Shaping a nanobody against a bacterial VOC domain-containing protein

The starting design is a 116-residue nanobody that sits against helices, strands and the C-terminal tail of a bacterial VOC domain-containing protein. All structures and outcomes here are computed predictions, untested by experiment.

Target: MIQRQIVQNAYVVNDVFQSALRMVDLIGAGPFFVLEHIALSECLYRGKQVHFDHTSAYGQCGPIMIELVQQNNDAPSAFRDMYAPGEEGLHHVASFVDDFDAEVARYAALGFEAANLATTTGGTRFAYIDTTSLLGHMVEFYEDDQGVRDFYAMVAAAAVDWDGSDPVRVLG

Starting nanobody: QVQLQESGGGLVQPGGSLRLSCAASGDISSINLRGWYRQSPGKQRELVATIIRYVAFDHVYSVKGRFTISRENAKNAWYLQMNSLKPEDTGVYYCHAFRGLFDMSWGQGTQVTVSS

Predicted starting complex, target first:
Amino acid sequence: MIQRQIVQNAYVVNDVFQSALRMVDLIGAGPFFVLEHIALSECLYRGKQVHFDHTSAYGQCGPIMIELVQQNNDAPSAFRDMYAPGEEGLHHVASFVDDFDAEVARYAALGFEAANLATTTGGTRFAYIDTTSLLGHMVEFYEDDQGVRDFYAMVAAAAVDWDGSDPVRVLG
Amino acid sequence: QVQLQESGGGLVQPGGSLRLSCAASGDISSINLRGWYRQSPGKQRELVATIIRYVAFDHVYSVKGRFTISRENAKNAWYLQMNSLKPEDTGVYYCHAFRGLFDMSWGQGTQVTVSS
Repeated sequence: MIQRQIVQNAYVVNDVFQSALRMVDLIGAGPFFVLEHIALSECLYRGKQVHFDHTSAYGQCGPIMIELVQQNNDAPSAFRDMYAPGEEGLHHVASFVDDFDAEVARYAALGFEAANLATTTGGTRFAYIDTTSLLGHMVEFYEDDQGVRDFYAMVAAAAVDWDGSDPVRVLG
Repeated sequence: QVQLQESGGGLVQPGGSLRLSCAASGDISSINLRGWYRQSPGKQRELVATIIRYVAFDHVYSVKGRFTISRENAKNAWYLQMNSLKPEDTGVYYCHAFRGLFDMSWGQGTQVTVSS
């Protein structure tokens, strides 16, 4: 049995800065790193090219990274499939996958289609699979590469013996 | 792409000092975070210090007050000043740069050895 280890919980939020501070206070997650207007070389919404503009904050909580996603524009997206502007909530859990195309196809064969397929400017592919009818939330996975592993390791490393200072750090 | 090269490593006695330098070339305008990791023999890499714009963050409690990260825009470089060195600081030191989501660059590493 192949286990898809969950490495991230992610939430749709109205304001990443306010929500990051709440997560620090509520569950001690952090410090949070904010990436504004994340650049993607490709983003498909249910097979159609879209311009998806979002800002995310990433902070560790124990073995799990917390992501807070703020959609900045009106593009259709996996996030707007679940939450209208102004609404917040749990959106997805995430894992790494060795064979990205095979995993997309596996979910499709089970009746769960990708709501978004995207590629970062660095070439890392990721997908949001619409599992909401079964799970109440979506499933994300990244093509497993050193870049995604390094990012996760950096966010986790920042939380080691963290004293709560400078809880929200804007990267750009 | 960004290329990173470390310098300034070497052998030093306990209590001594070293200054590591990281020189960056290529698409340097895209770098959002600059930092230093270290790896002791038989251990995993650990994040030592980062600098975002001009704000420095220490990540290893045992080096607090002894190591200082700084940057120099005119030379596209950043530094790790290491004072009061101890044998446990021995390891390979890597500079790193973060340019965007899942996009980190690394130098090849410079050896620091603290022994009498």

Numbering runs sequentially along each chain, following no antibody scheme. In the binder's CDR3 loop, Phe98, Leu101 and Phe102 gather around target Phe151. Asn32 and Leu33 of CDR1 and Ile52 of CDR2 meet Leu171 in the target's tail, while framework Trp106 hydrogen-bonds to target Asp150.

What does N32G/L33I/I52R do to this arrangement? The modelled interface deteriorates sharply. All three original residues touch target Leu171, and the new design has no reliable placement. A charged arginine may suit that nonpolar spot poorly, but the substitutions cannot be judged separately.

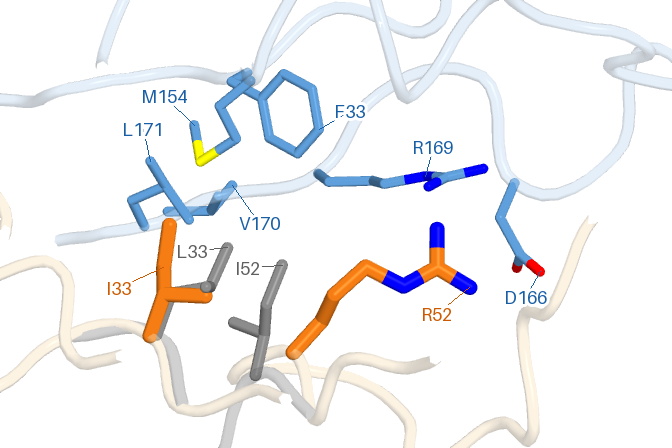
I52R and L33I, overlaid on the earlier pose, with old side chains gray, new ones orange and target residues, including Phe33, Met154 and Leu171, blue. Only one of the repeated predictions is pictured each time, with dashes for its possible hydrogen bonds; some don't hold up in repeat predictions, and the text doesn't count them.

How does F98Y fare in CDR3? It comes out behind the starting design in the prediction. Like phenylalanine, tyrosine lies against target Leu35, Phe151 and Leu171, so the added hydroxyl may be too bulky or polar for these greasy surroundings.

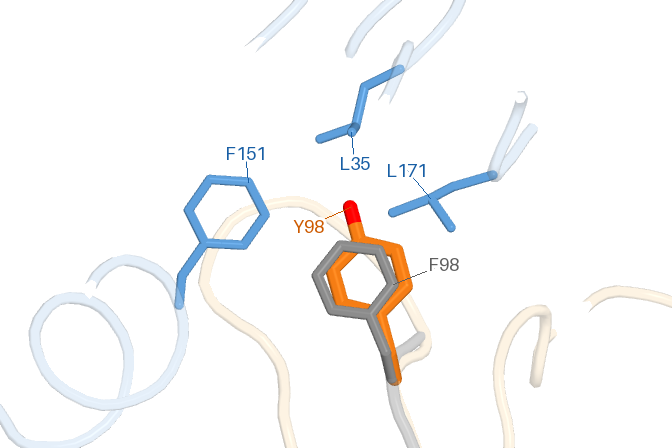
F98Y beside target Leu35, Phe151 and Leu171.

What about the acidic trio L33D/F57E/H59D? This design underperforms badly in silico. The binder shifts, and its residue 33 trades target Met154 and Leu171 for a hydrogen bond to the Gly172 backbone. Binder residue 57 loses target Asp166 and Arg169, and residue 59 loses target Ala158. Together, the charges probably make a poor replacement for the lost packing.

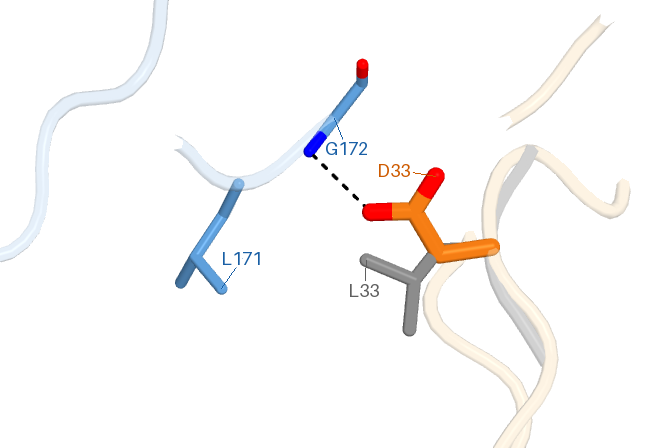
L33D near target Leu171 and Gly172, with the old binder overlaid on the new pose.

What follows from F57I in CDR2? The modelled interface deteriorates. Isoleucine keeps target Arg169 but no longer reaches Asp166, and binder His59 parts from target Ala158. An aromatic ring seems to span this site better than a short, branched chain.

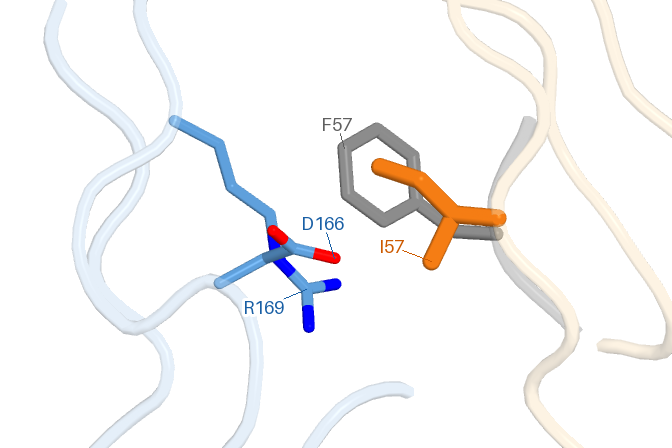
F57I with target Asp166 and Arg169.

Where does N32T/F102W/M104K land? It comes out far behind in the prediction, with no trustworthy binding position. Originally, Asn32 touches target Leu171, Phe102 nestles among target residues including Tyr142, Val148 and Phe151, and Met104 lies on target Asp150 and Met154. Tryptophan may overfill its site, though either companion could be responsible.

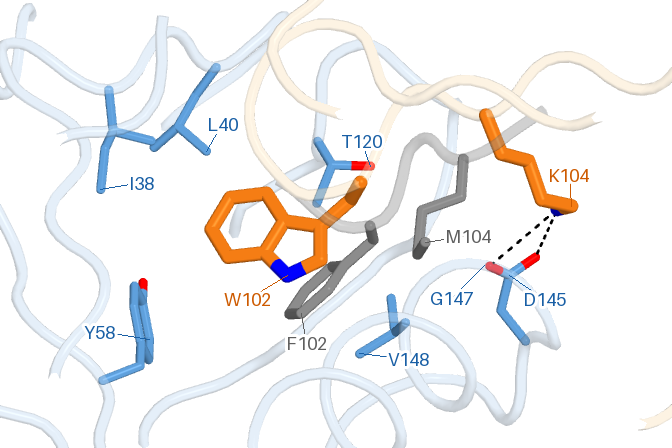
F102W and M104K amid target residues including Tyr58, Thr120, Gly147 and Val148.

What happens with L33T in CDR1? It comes out about level in the prediction, and the starting design stays. Threonine gives up target Met154 but hydrogen-bonds to the Leu171 backbone. The binder shifts, losing some contacts and gaining others, and these exchanges may roughly cancel.

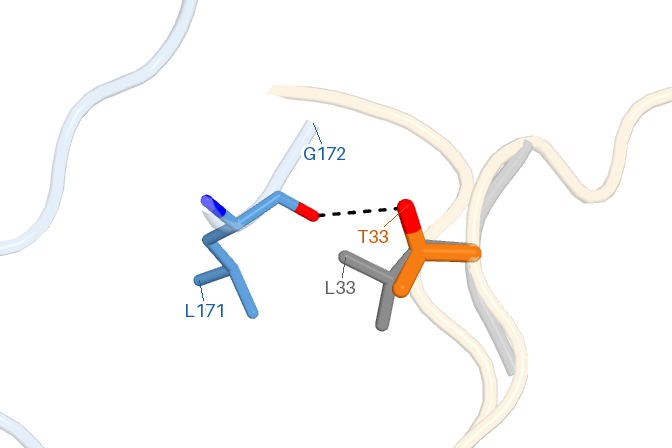
L33T near target Leu171 and Gly172, with the old binder superposed on the new pose.

And R53K in CDR2? The modelled interface is essentially unchanged, and the substitution is not kept. Neither positively charged side chain touches the target consistently here, which may explain the indifference.

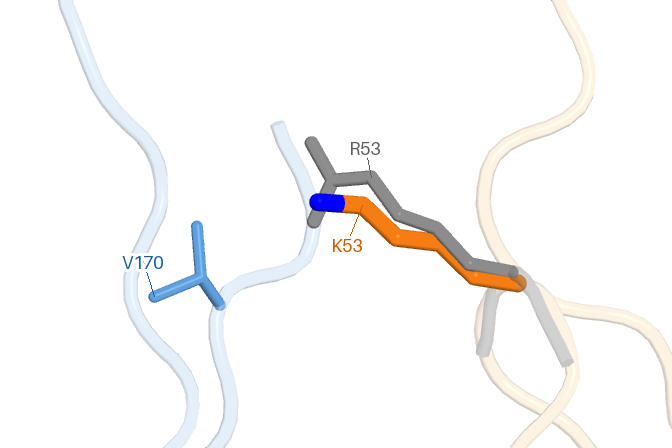
R53K alongside target Val170.

How does the pair R53L/F98L compare? It greatly underperforms the starting design in silico. Leu53 only grazes target Val170 and Leu171, Leu98 keeps target Phe151 but drops Leu35 and Leu171, and binder His59 leaves target Ala158. This design alone cannot show which substitution is costly.

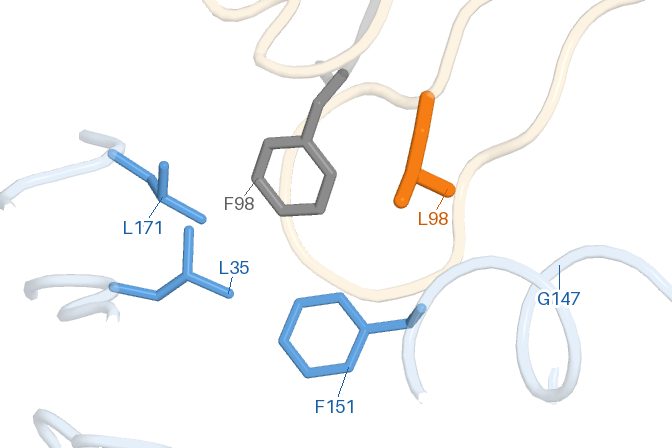
F98L with target Leu35, Gly147, Phe151 and Leu171.

What comes of N32Y/R53L/L101F? The modelled interface deteriorates severely, leaving the binder's placement uncertain. The original Leu101 fits among target Leu35, Ile38, Tyr58 and Phe151, and Asn32 adjoins target Leu171. Larger rings might crowd either site, and R53L may contribute too.

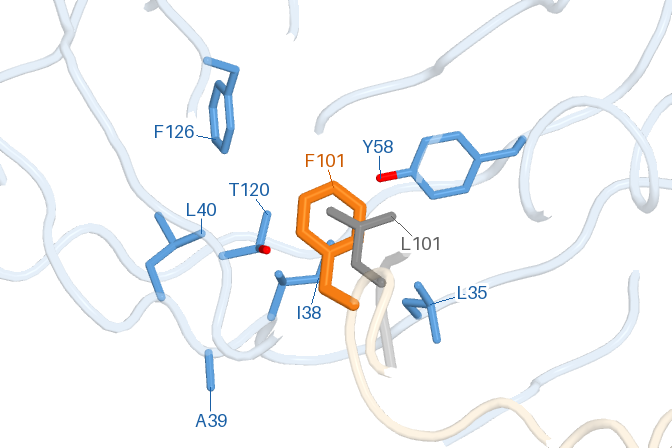
L101F among target residues including Leu35, Ile38, Tyr58 and Thr120.

What does F98L do alone? It comes out far ahead in the prediction and becomes the running best. Leu98 touches only target Phe151, while binder Leu33 gains target Phe33 and binder Phe102 loses target Gly147. A smaller hydrophobic side chain may let the neighbouring loops settle, consistent with the setback from tyrosine. The comparison also implicates R53L in the earlier pair, although its light contacts do not explain why.

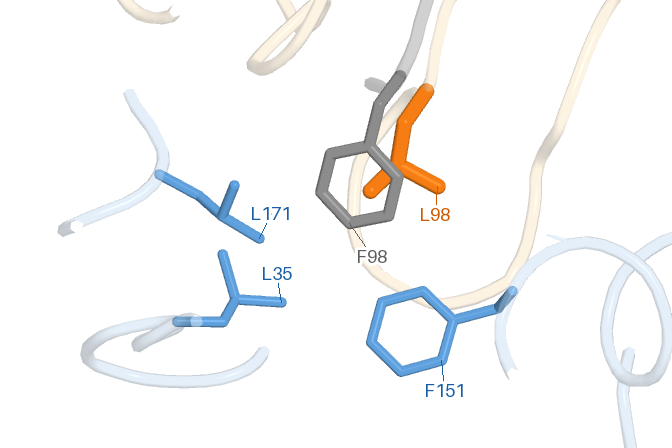
F98L facing target Leu35, Phe151 and Leu171.

From there, what is the effect of L33I/L98F? The design underperforms the running best by a wide margin in silico. Ile33 lacks the contact with target Phe33, and the restored Phe98 meets target Phe151 and Met154, while binder Met104 loses Met154. Undoing F98L probably accounts for much of this, but L33I is not isolated.

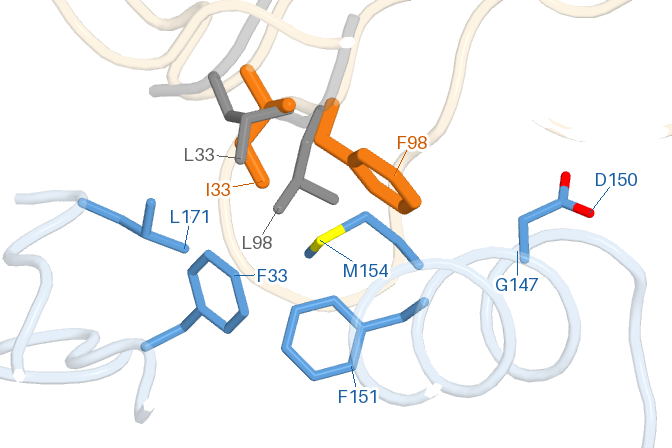
L98F and L33I with target residues including Phe33, Phe151, Met154 and Leu171.

How does N32D/L101V/F102I turn out? It falls far behind in the prediction, without a dependable pose. In the running best, Asn32 shares a backbone hydrogen bond with target Gly172, and Leu101 and Phe102 cover the patch around target Phe151. Shrinking both may leave gaps, and aspartate could be repelled by the target's terminal carboxylate, but neither explanation is tested alone.

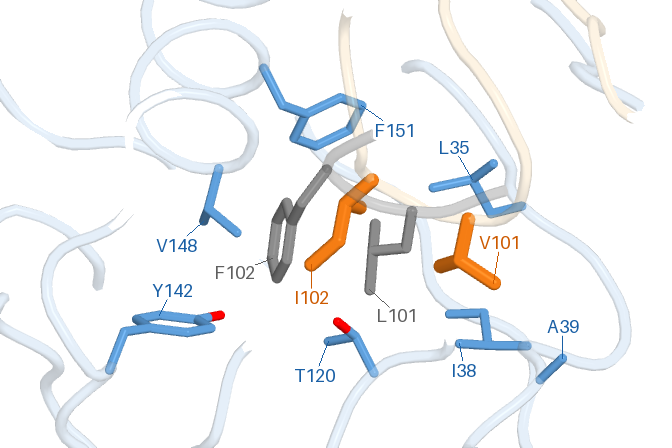
F102I and L101V near target residues including Leu35, Ile38, Tyr142 and Phe151.

What does N32K/M104N bring? The modelled interface improves, and both substitutions join Leu98 in the running best. Lys32 preserves the contact with target Leu171 and the backbone bond to Gly172. Asn104 leaves target Met154, stays against Asp150 and hydrogen-bonds to the backbone of Gly147, which binder Phe102 also regains. A short amide may suit this end of the target helix, though the credit belongs to the pair.

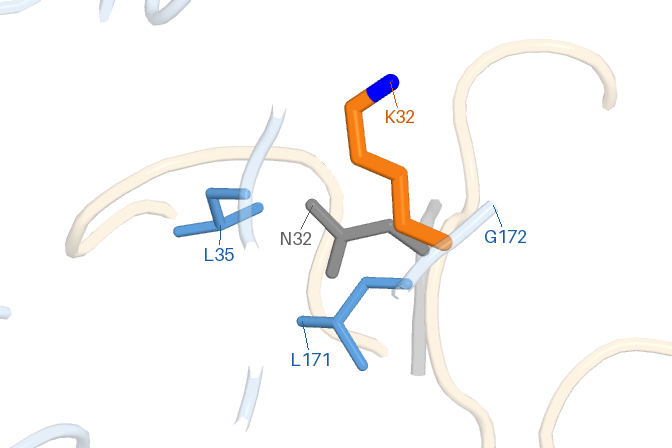
N32K beside target Leu35, Leu171 and Gly172.

Where does F57Y leave things? It roughly ties the running best in silico and is set aside. Tyrosine retains the ring's contacts with target Asp166 and Arg169 and adds a hydrogen bond to Asp166, while binder Ile52 gains target Phe33 and Arg169. The new bond may merely replace bonds to water.

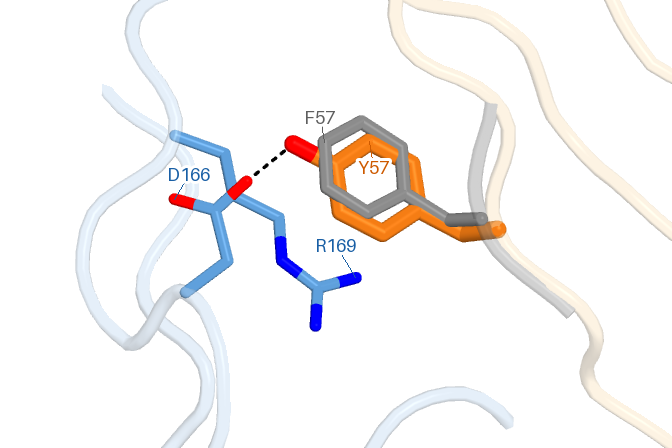
F57Y next to target Asp166 and Arg169.

What happens when CDR2 takes R53K/F57Y/D58I? This design outperforms the running best in silico, and all three substitutions are kept. Lys53 stays against target Gly172 but lacks the hydrogen bond that Arg53 by now makes to the target's Val170 backbone. Tyr57 again bonds to target Asp166, and binder residue 58 has no lasting contact before or after. Since R53K and F57Y each made little difference earlier, D58I or the combination may be responsible, but the contacts do not say how.

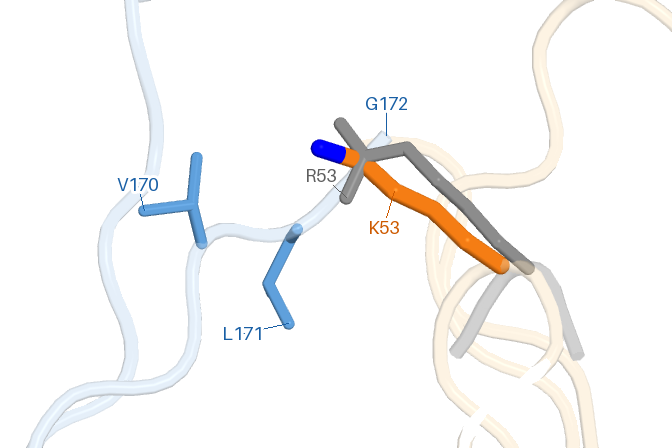
R53K by target Val170, Leu171 and Gly172.

That design is the best overall. It carries N32K/R53K/F57Y/D58I/F98L/M104N and comes out far ahead of the start, with a confidently predicted interface.

Final nanobody: QVQLQESGGGLVQPGGSLRLSCAASGDISSIKLRGWYRQSPGKQRELVATIIKYVAYIHVYSVKGRFTISRENAKNAWYLQMNSLKPEDTGVYYCHALRGLFDNSWGQGTQVTVSS

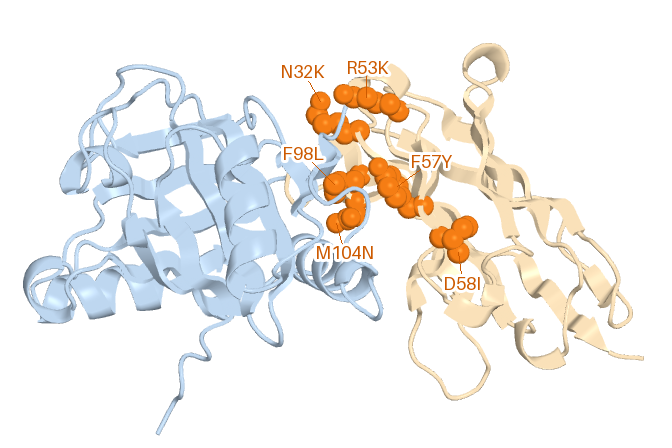
The whole final complex, with the target pale blue, the binder pale orange and side chains that differ from the start as orange spheres.

What does this target want from a binder? The predictions favor well-fitted hydrophobic side chains around target Phe151: leucine at binder position 98, the clearest single gain, beside Leu101 and Phe102. Nonpolar Leu33 and Ile52 on the binder cover target Phe33 and Leu171, although threonine at 33 is tolerated in the starting design. Binder position 57 does best with an aromatic ring against target Asp166 and Arg169. Framework Arg45 and Trp106 hold target Asp150 through a salt bridge and a hydrogen bond, while the binder's Lys32, Ile58 and Asn104 are supported only in combinations.

The predictions disfavor aromatic rings at binder position 98, isoleucine at 57 and leucine in place of a positive side chain at 53. Designs that resize 101 or 102, or put acids at 33, 57 and 59 together, also fare poorly, though each changes several things at once.